The target is a group 1 truncated hemoglobin from an Oxalobacteraceae bacterium.

Target sequence: MRCFKQTTLRRWGRMLAAVALLAGCAATQSPATLYERLGGLPAITALVDKSVDRHVADPRTHHTFDGINLKALKASIVSQVCNASGGPCKYEGATMIEAHRELAITPLQFDVVIGHIRASLDELHVGAREQQELLQIILPMKPDIVGH

Starting minibinder sequence: MQFLGYLLANALHRLERRRRRRGDRSRLSRRLLRKGRSAMKQLRSYARSPDNDDPALRERVRRAVADAAREIQDYLA

Here is the predicted structure of the unmutated complex.
């Protein structure tokens, strides 16, 4: 086993060898994914269900859901969150740029979505660390969604 | 309209992928592709209009997008 990279004995050679032996020989277990820590597919499904239902009930947006296939919408978002959190799902939808291109999505519209996600995470008692990690996946999407 | 755009875009993407990966060139899949693209074009044109406050136009576009997405999703099911 090569815990130590023997081709490089510069500033890291001996330090990496000592640390690498401890790390390479001591740790073979992967940390739990965000998907697992959220509670897997049932928990993600509950989160998406609640977040979408909050949006449907919101007086600012509820009319835009008249006649929409909510089951299909929720399923697509579940697969996206499952995939992005390290779960086994495949996201087969469009990129965020392609899905929102030329729709003139405003920062306020994005922030409303984030607000409903935060409220849903709180209501489902998701831990603070897991909430922060999930939001760190979602918030960077803002430049791809807003203003295109 | 944001979620309608997301829903239709994903339906179109999945249909395009099925046609490429499985060689599905049927008349129905081609018709659905055209319908979905037409509805998306209507949505984008509506969203970019500086005077898009016509409730009847908004409802027509909303319905076209929702119907196209539903039909594509039913086909892919």
């Amino acid at each position: 086993m090569r815990c130590f990279k023997q081709t490089t004995l510069r500033r890291w050679g001996r330090m990496l060898a000592a640390v690498a032996l401890l790390a390479g020989c001591a740790a073979t277990q992967s940390p739990a994914t965000l998907y697992e820590r959220l509670g897997g597919l049932p928990a993600i499904t509950a989160l998406v269900d609640k977040s979408v239902d909050r949006h449907v009930a919101d007086p600012r947006t509820h009319h835009t859901f008249d006649g929409i296939n909510l089951k299909a919408l929720k399923a697509s978002i579940v697969s996206q969150v499952c995939n992005a959190s390290g779960g086994p799902c495949k996201y087969e939808g469009a990129t965020m740029i392609e899905a929102h291109r030329e729709l003139a999505i405003t920062p306020l519209q994005f922030d409303v979505v984030i607000g409903h996600i935060r409220a849903s995470l709180d209501e489902l008692h998701v831990g603070a660390r897991e909430q922060q990690e999930l939001l760190q996946i979602i918030l960077p999407m803002k430049p791809d969604i807003v203003g295109h | 309209m944001q979620f309608l755009g997301y829903l239709l875009a994903n339906a179109l993407h999945r249909l395009e992928r099925r046609r490429r990966r499985r060689g599905d060139r049927s008349r129905l899949s081609r018709r659905l592709l055209r319908k979905g693209r037409s509805a998306m074009k209507q949505l984008r044109s509506y969203a970019r209009s500086p005077d898009n406050d016509d409730p009847a136009l908004r409802e027509r576009v909303r319905r076209a997008v929702a119907d196209a997405a539903r039909e594509i999703q039913d086909y892919l099911a």

All structures and binding outcomes here are computed predictions; nothing has been measured in an assay.

The first step is R58F+Q73F, in binder helix 3, where Arg58 has no settled contact and Gln73 hydrogen-bonds to target Asn69. Binding rises sharply, per the model, and this variant becomes the reference, the design that later swaps build on and are compared with. Phe58 rests on target Thr64 and Phe73 on target Ala72. Burying more nonpolar surface probably helps, though neither swap is tested alone.

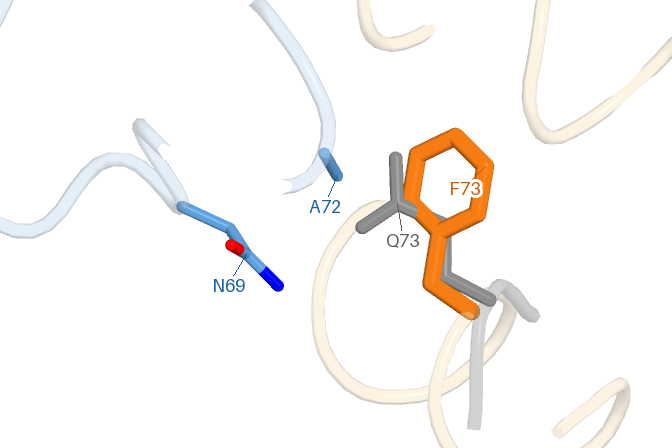
Q73F beside target Asn69 and Ala72, with the old side chain gray, the new one orange and target residues blue. Here and below, any dashes link polar atoms that lie close in one sampled model; the description keeps to bonds found in a majority of the models.

Next is Q2F+Y6S+R62F. Binder Gln2 touches target Ile105, and Arg62 meets target Thr64 and Asp66. Tyr6, in helix 1, lies against target Leu73, Ser76, Ile77 and Met96, hydrogen-bonding to Gln80 and the Ser76 backbone. Introduce these swaps and what you get is a steep decline in predicted binding. The binder cannot be placed reliably, plausibly because serine leaves the tyrosine's space empty.

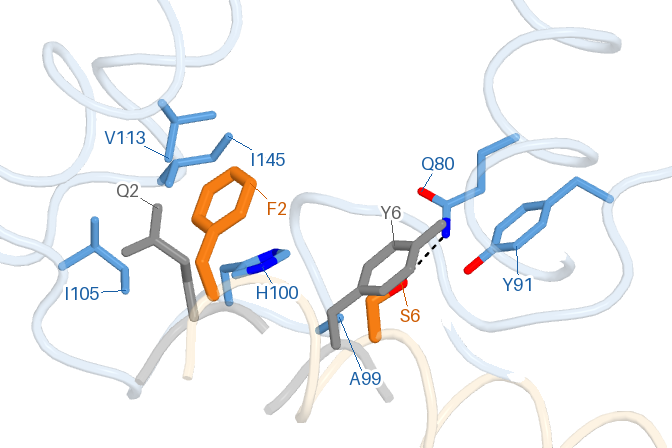
Y6S and Q2F, with target residues including Gln80, His100 and Ile105.

M1E+Y6S+R44S changes the same tyrosine, along with Met1, which touches target Ile105, and helix 2's Arg44, which hydrogen-bonds to the target backbone at Glu98 and Arg101. With these swaps, the binder is expected to bind far less avidly. No dependable complex emerges. Y6S is the shared suspect, but its companions may also contribute.

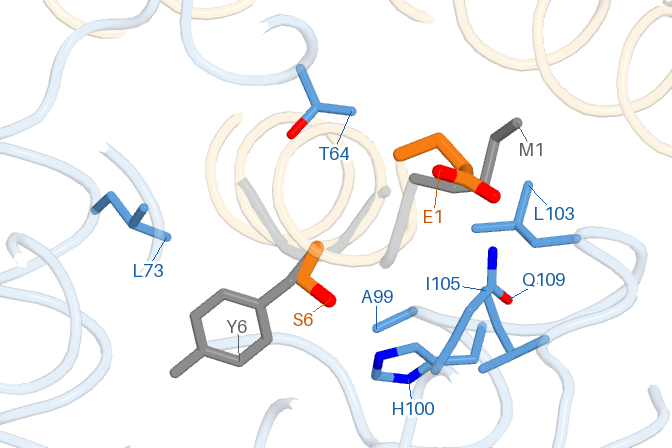
Y6S and M1E laid onto the earlier design's pose, near target Leu73, Leu103 and Ile105.

Q2M replaces the helix 1 glutamine that touches target Ile105. The modeled complex suggests that it tightens binding, and it joins the reference. Met2 keeps that contact and also reaches target His100, Val113 and Ile145. A flexible, nonpolar side chain likely suits this largely hydrophobic pocket better than an amide does.

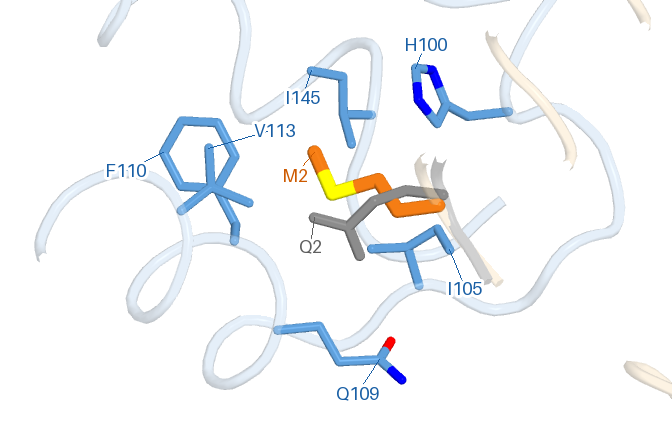
Q2M among target His100, Ile105, Val113 and Ile145.

In A9V+F58L, the outgoing Ala9 sits against target Ala99, and Phe58 now lies on target His63. The variant performs far worse than the reference in prediction, with no trustworthy placement. Branched valine may crowd a close approach, or leucine may be a poor substitute for the ring.

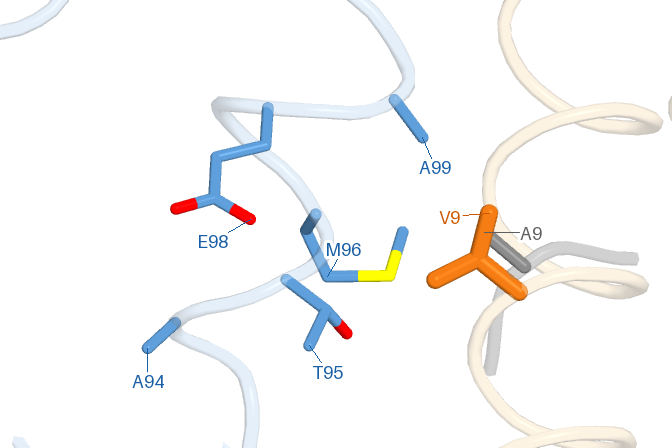
A9V near target Ala94, Met96 and Ala99.

L4A+L7V shortens two helix 1 leucines: Leu4 touches target Thr64, and Leu7 touches target Ile68, Ala72 and Leu73. Binding drops, per the model. Ala4 meets target Ile68, but Val7 keeps only Leu73, and binder Met2 loses target Val113 and Ile145. The smaller side chains probably seat the helix less snugly.

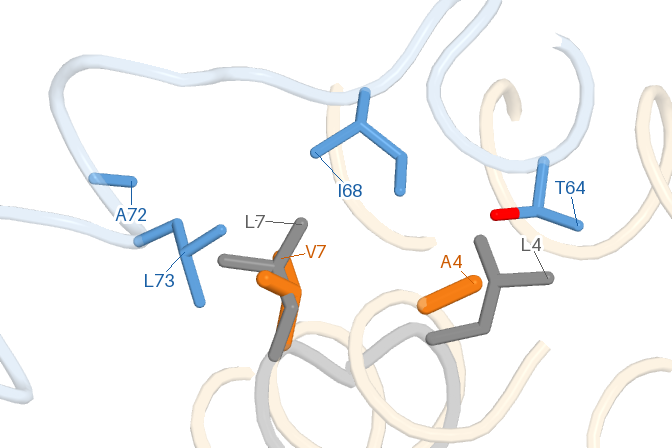
L7V and L4A with target Thr64, Ile68, Ala72 and Leu73.

R14Q+A56E+F73D replaces Arg14, which grazes target Glu92, Ala56, which has no regular partner, and Phe73, on target Ala72. What you get is no real shift in predicted binding, so the reference stays. Gln14 still grazes target Glu92, Glu56 remains free, and Asp73 skims target Asn69 and Ala72. The ring at 73 appears dispensable, hinting that Phe58 matters more in the first step.

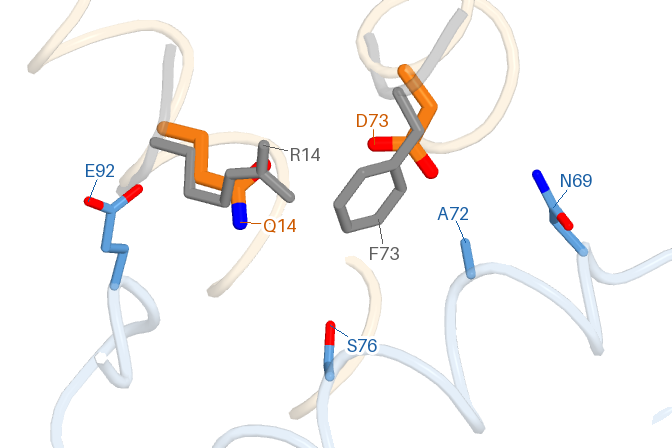
F73D and R14Q with target Asn69, Ala72 and Glu92.

Y6F+F58I+V61I alters Tyr6, hydrogen-bonded to target Ser76 and Gln80, Phe58, on target His63, and Val61, which has no lasting contact. With these swaps, the model says, the binder may well bind much less avidly. Phe6 retains only target Leu73 and Met96, and neither isoleucine engages the target. Losing the hydroxyl's hydrogen bonds and losing the contact at 58 are both plausible causes.

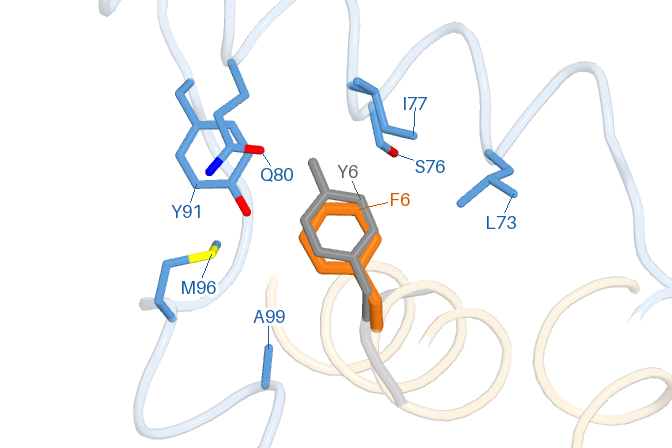
Y6F among target Leu73, Ser76, Gln80 and Met96.

R17Y+D74N changes Arg17, which lies against target Glu92, and Asp74, which has no steady partner. Modeling suggests that the pair greatly loosens binding, leaving the binder's position uncertain. Removing a positive charge beside the glutamate may be responsible, but the swaps are not separated.

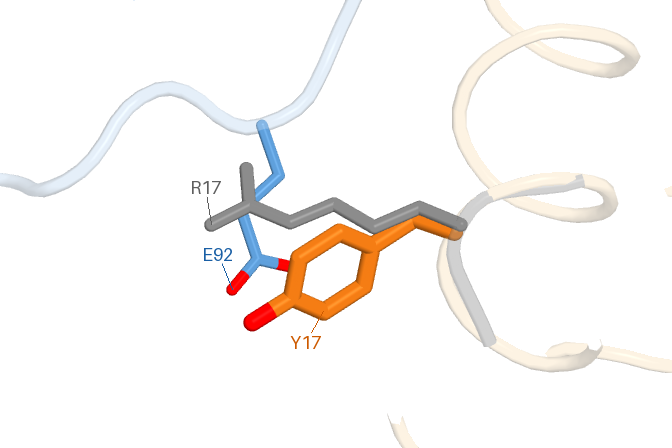
R17Y beside target Glu92.

A9F enlarges the helix 1 alanine facing target Ala99. This variant is predicted to perform far worse than the reference. Phe9 touches target Ala94, Glu98 and Ala99, so the contacts alone do not explain the loss. Together with the valine variant, it suggests that the helix needs a small residue here to sit properly.

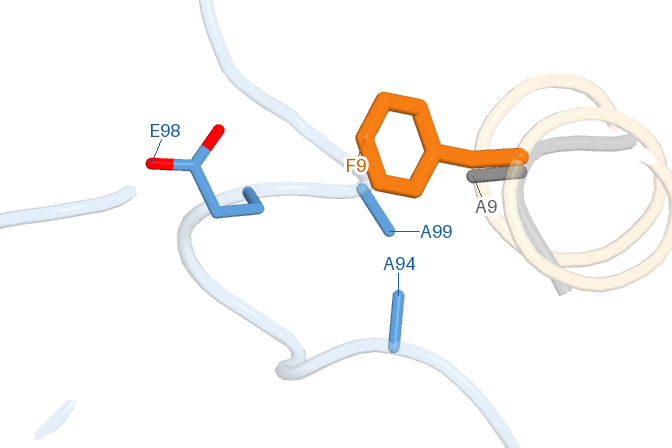
A9F against target Ala94, Glu98 and Ala99.

H13E+R17K+R70D replaces His13, on target Gly93 and Ala94, Arg17, on target Glu92, and the unengaged Arg70. Binding rises, per the model, and all three swaps enter the reference. Glu13 keeps the histidine's partners, Lys17 hydrogen-bonds to the backbone of target Glu92, and Asp70 hydrogen-bonds to target Asn69. Binder Arg21 and Arg44 gain salt bridges to target Glu92 and Glu98, respectively. These polar links probably outweigh the contacts that lapse, although no single swap can take the credit.

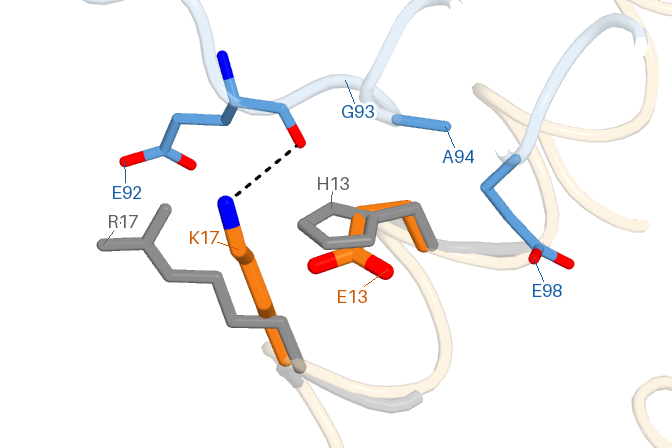
H13E and R17K near target Glu92, Gly93 and Ala94.

M1Y changes the binder's first residue, which now only brushes target Thr64, Leu103 and Ile105. Introduce it and you get a large decline in computed binding. Tyr1 makes little contact, while binder Met2 loses target Ile145 and binder Leu4 moves from target Thr64 to Ile68. The bulky ring may unsettle its neighbors.

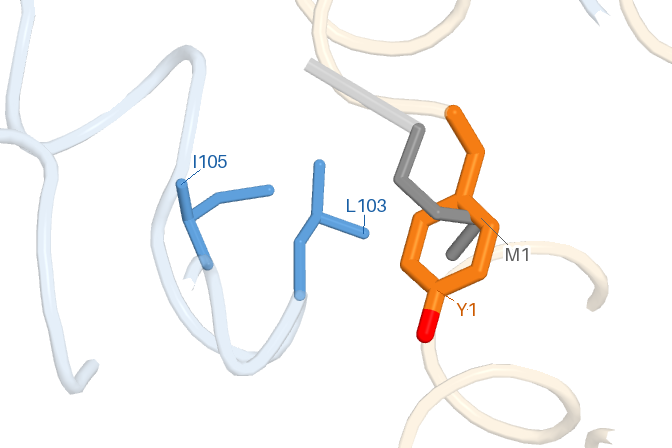
M1Y beside target Leu103 and Ile105.

R14Q, alone this time, replaces an arginine resting on target Glu92. The binder is expected to bind about as before, and the swap is not kept. Gln14 holds the same contact, so the charge seems unnecessary here.

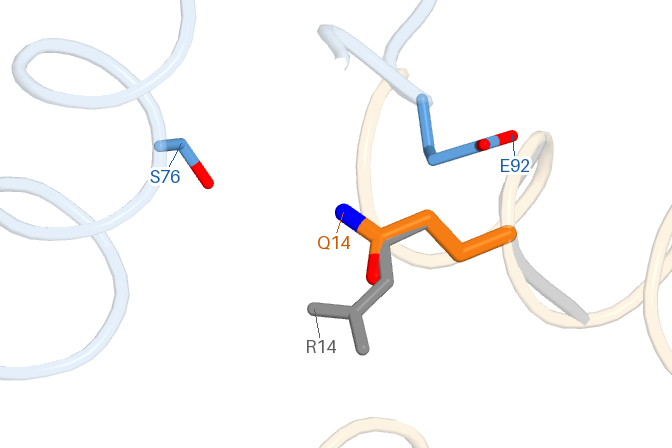
R14Q with target Ser76 and Glu92.

E16R reverses the charge of a helix 1 residue with no stable target contact. The modeled complex suggests essentially unchanged binding, and the reference stands. Arg16 finds no partner either, which likely explains the indifference.

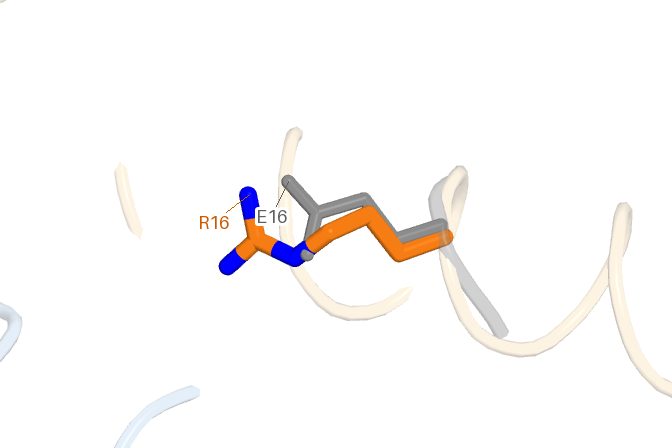
E16R, with no target residue near enough to draw.

L12I+D67E makes conservative swaps in helices 1 and 3, at residues that do not engage the target. In prediction the variant performs on par with the reference, and it is not adopted. Both new side chains also stay clear of the target.

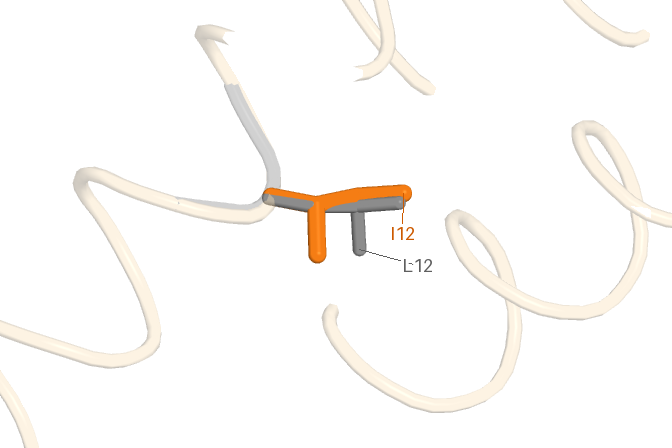
L12I, with no target residue in drawing range.

S45A removes a helix 2 hydroxyl that has no regular target partner. Binding holds steady, per the model, and the reference keeps serine. Ala45 is likewise unengaged, so the hydroxyl probably adds little.

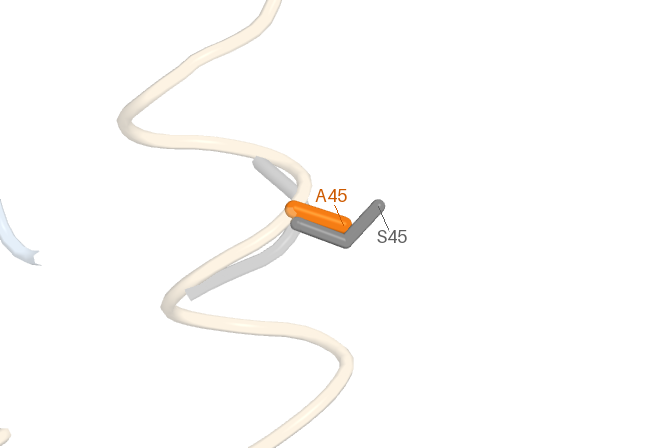
S45A, without any target residue close enough to show.

Y6F+E13Y+F58A alters Tyr6, bonded to target Ser76 and Gln80, Glu13, on target Gly93 and Ala94, and Phe58, on target His63 and Thr64. What you get is a severe decline in predicted binding, with no reliable arrangement of the complex. As in Y6F+F58I+V61I, the hydroxyl at 6 and the ring at 58 go together, so neither can be blamed alone, and Tyr13 may add to the cost.

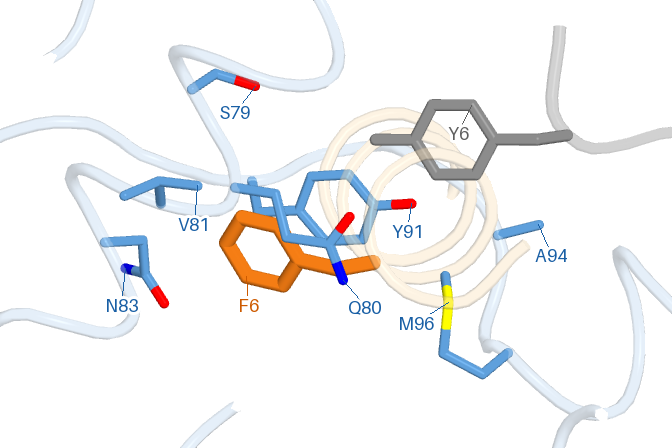
Y6F laid onto the earlier design's pose, near target Gln80, Tyr91 and Met96.

F3W enlarges a helix 1 ring nestled among target His55, Phe65, Leu73 and Val113. With it, the modeled binder may well bind less avidly. Trp3 trades target Leu73 for Ile77, and binder Met2 loses target Ile145. The pocket seems better sized for phenylalanine.

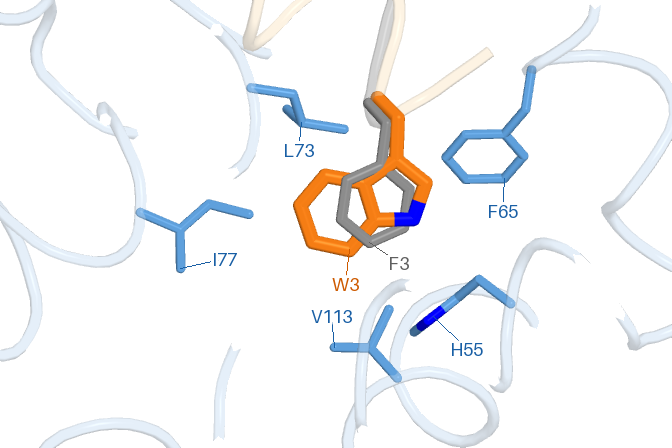
F3W among target His55, Phe65, Leu73, Ile77 and Val113.

G5F+R44G replaces Gly5, just within reach of target Ala99 and Leu103, and Arg44, which engages target Glu98 and Arg101 through Leu103. Modeling suggests that the pair loosens binding drastically, and no credible placement remains. A ring at 5 may clash, while glycine at 44 gives up the arginine's bonds and may weaken helix 2.

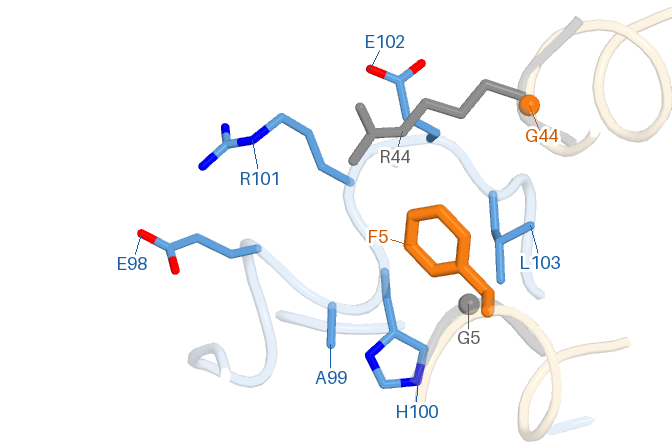
G5F and R44G beside the target stretch from Glu98 to Leu103.

The best design overall carries Q2M+H13E+R17K+R58F+R70D+Q73F. Its interface is modeled with confidence, and it is predicted to bind far better than the start.

Final sequence: MMFLGYLLANALERLEKRRRRRGDRSRLSRRLLRKGRSAMKQLRSYARSPDNDDPALFERVRRAVADAADEIFDYLA

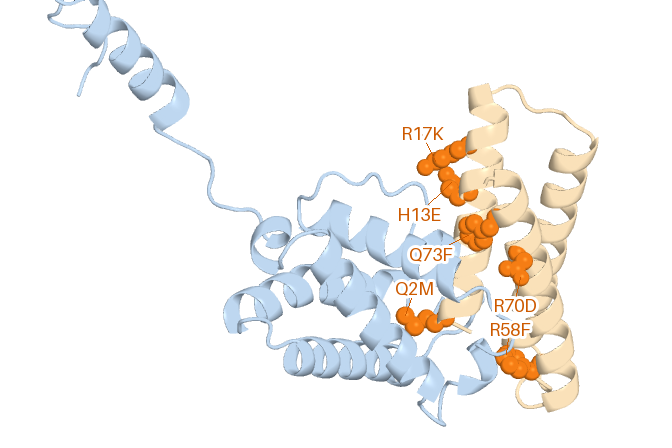
The whole final complex, with the target pale blue, the binder pale orange and side chains that differ from the start as orange spheres.

The predictions favor a binder anchored by helix 1. That means flexible, nonpolar Met2 reaching target Ile105, Val113 and Ile145, Phe3 against target Phe65 and Leu73, and leucines at 4 and 7. Tyr6 supplies both packing and hydrogen bonds to target Ser76 and Gln80. Small residues appear to suit positions 9 and, less certainly, 5, opposite target Ala99.

Around this core, the predictions favor Lys17 and Arg21 near target Glu92, Arg44 at target Glu98, Asp70 at target Asn69, and an aromatic ring at 58 on target His63 and Thr64. The evidence for these, as for Tyr6 and the leucines, comes from contacts and combined swaps. Binder positions 12, 14, 16, 45, 56, 67 and 73 tolerate the changes tried. The predictions argue against larger rings at 1 or 3, bulk at 9, and trimming the anchoring side chains.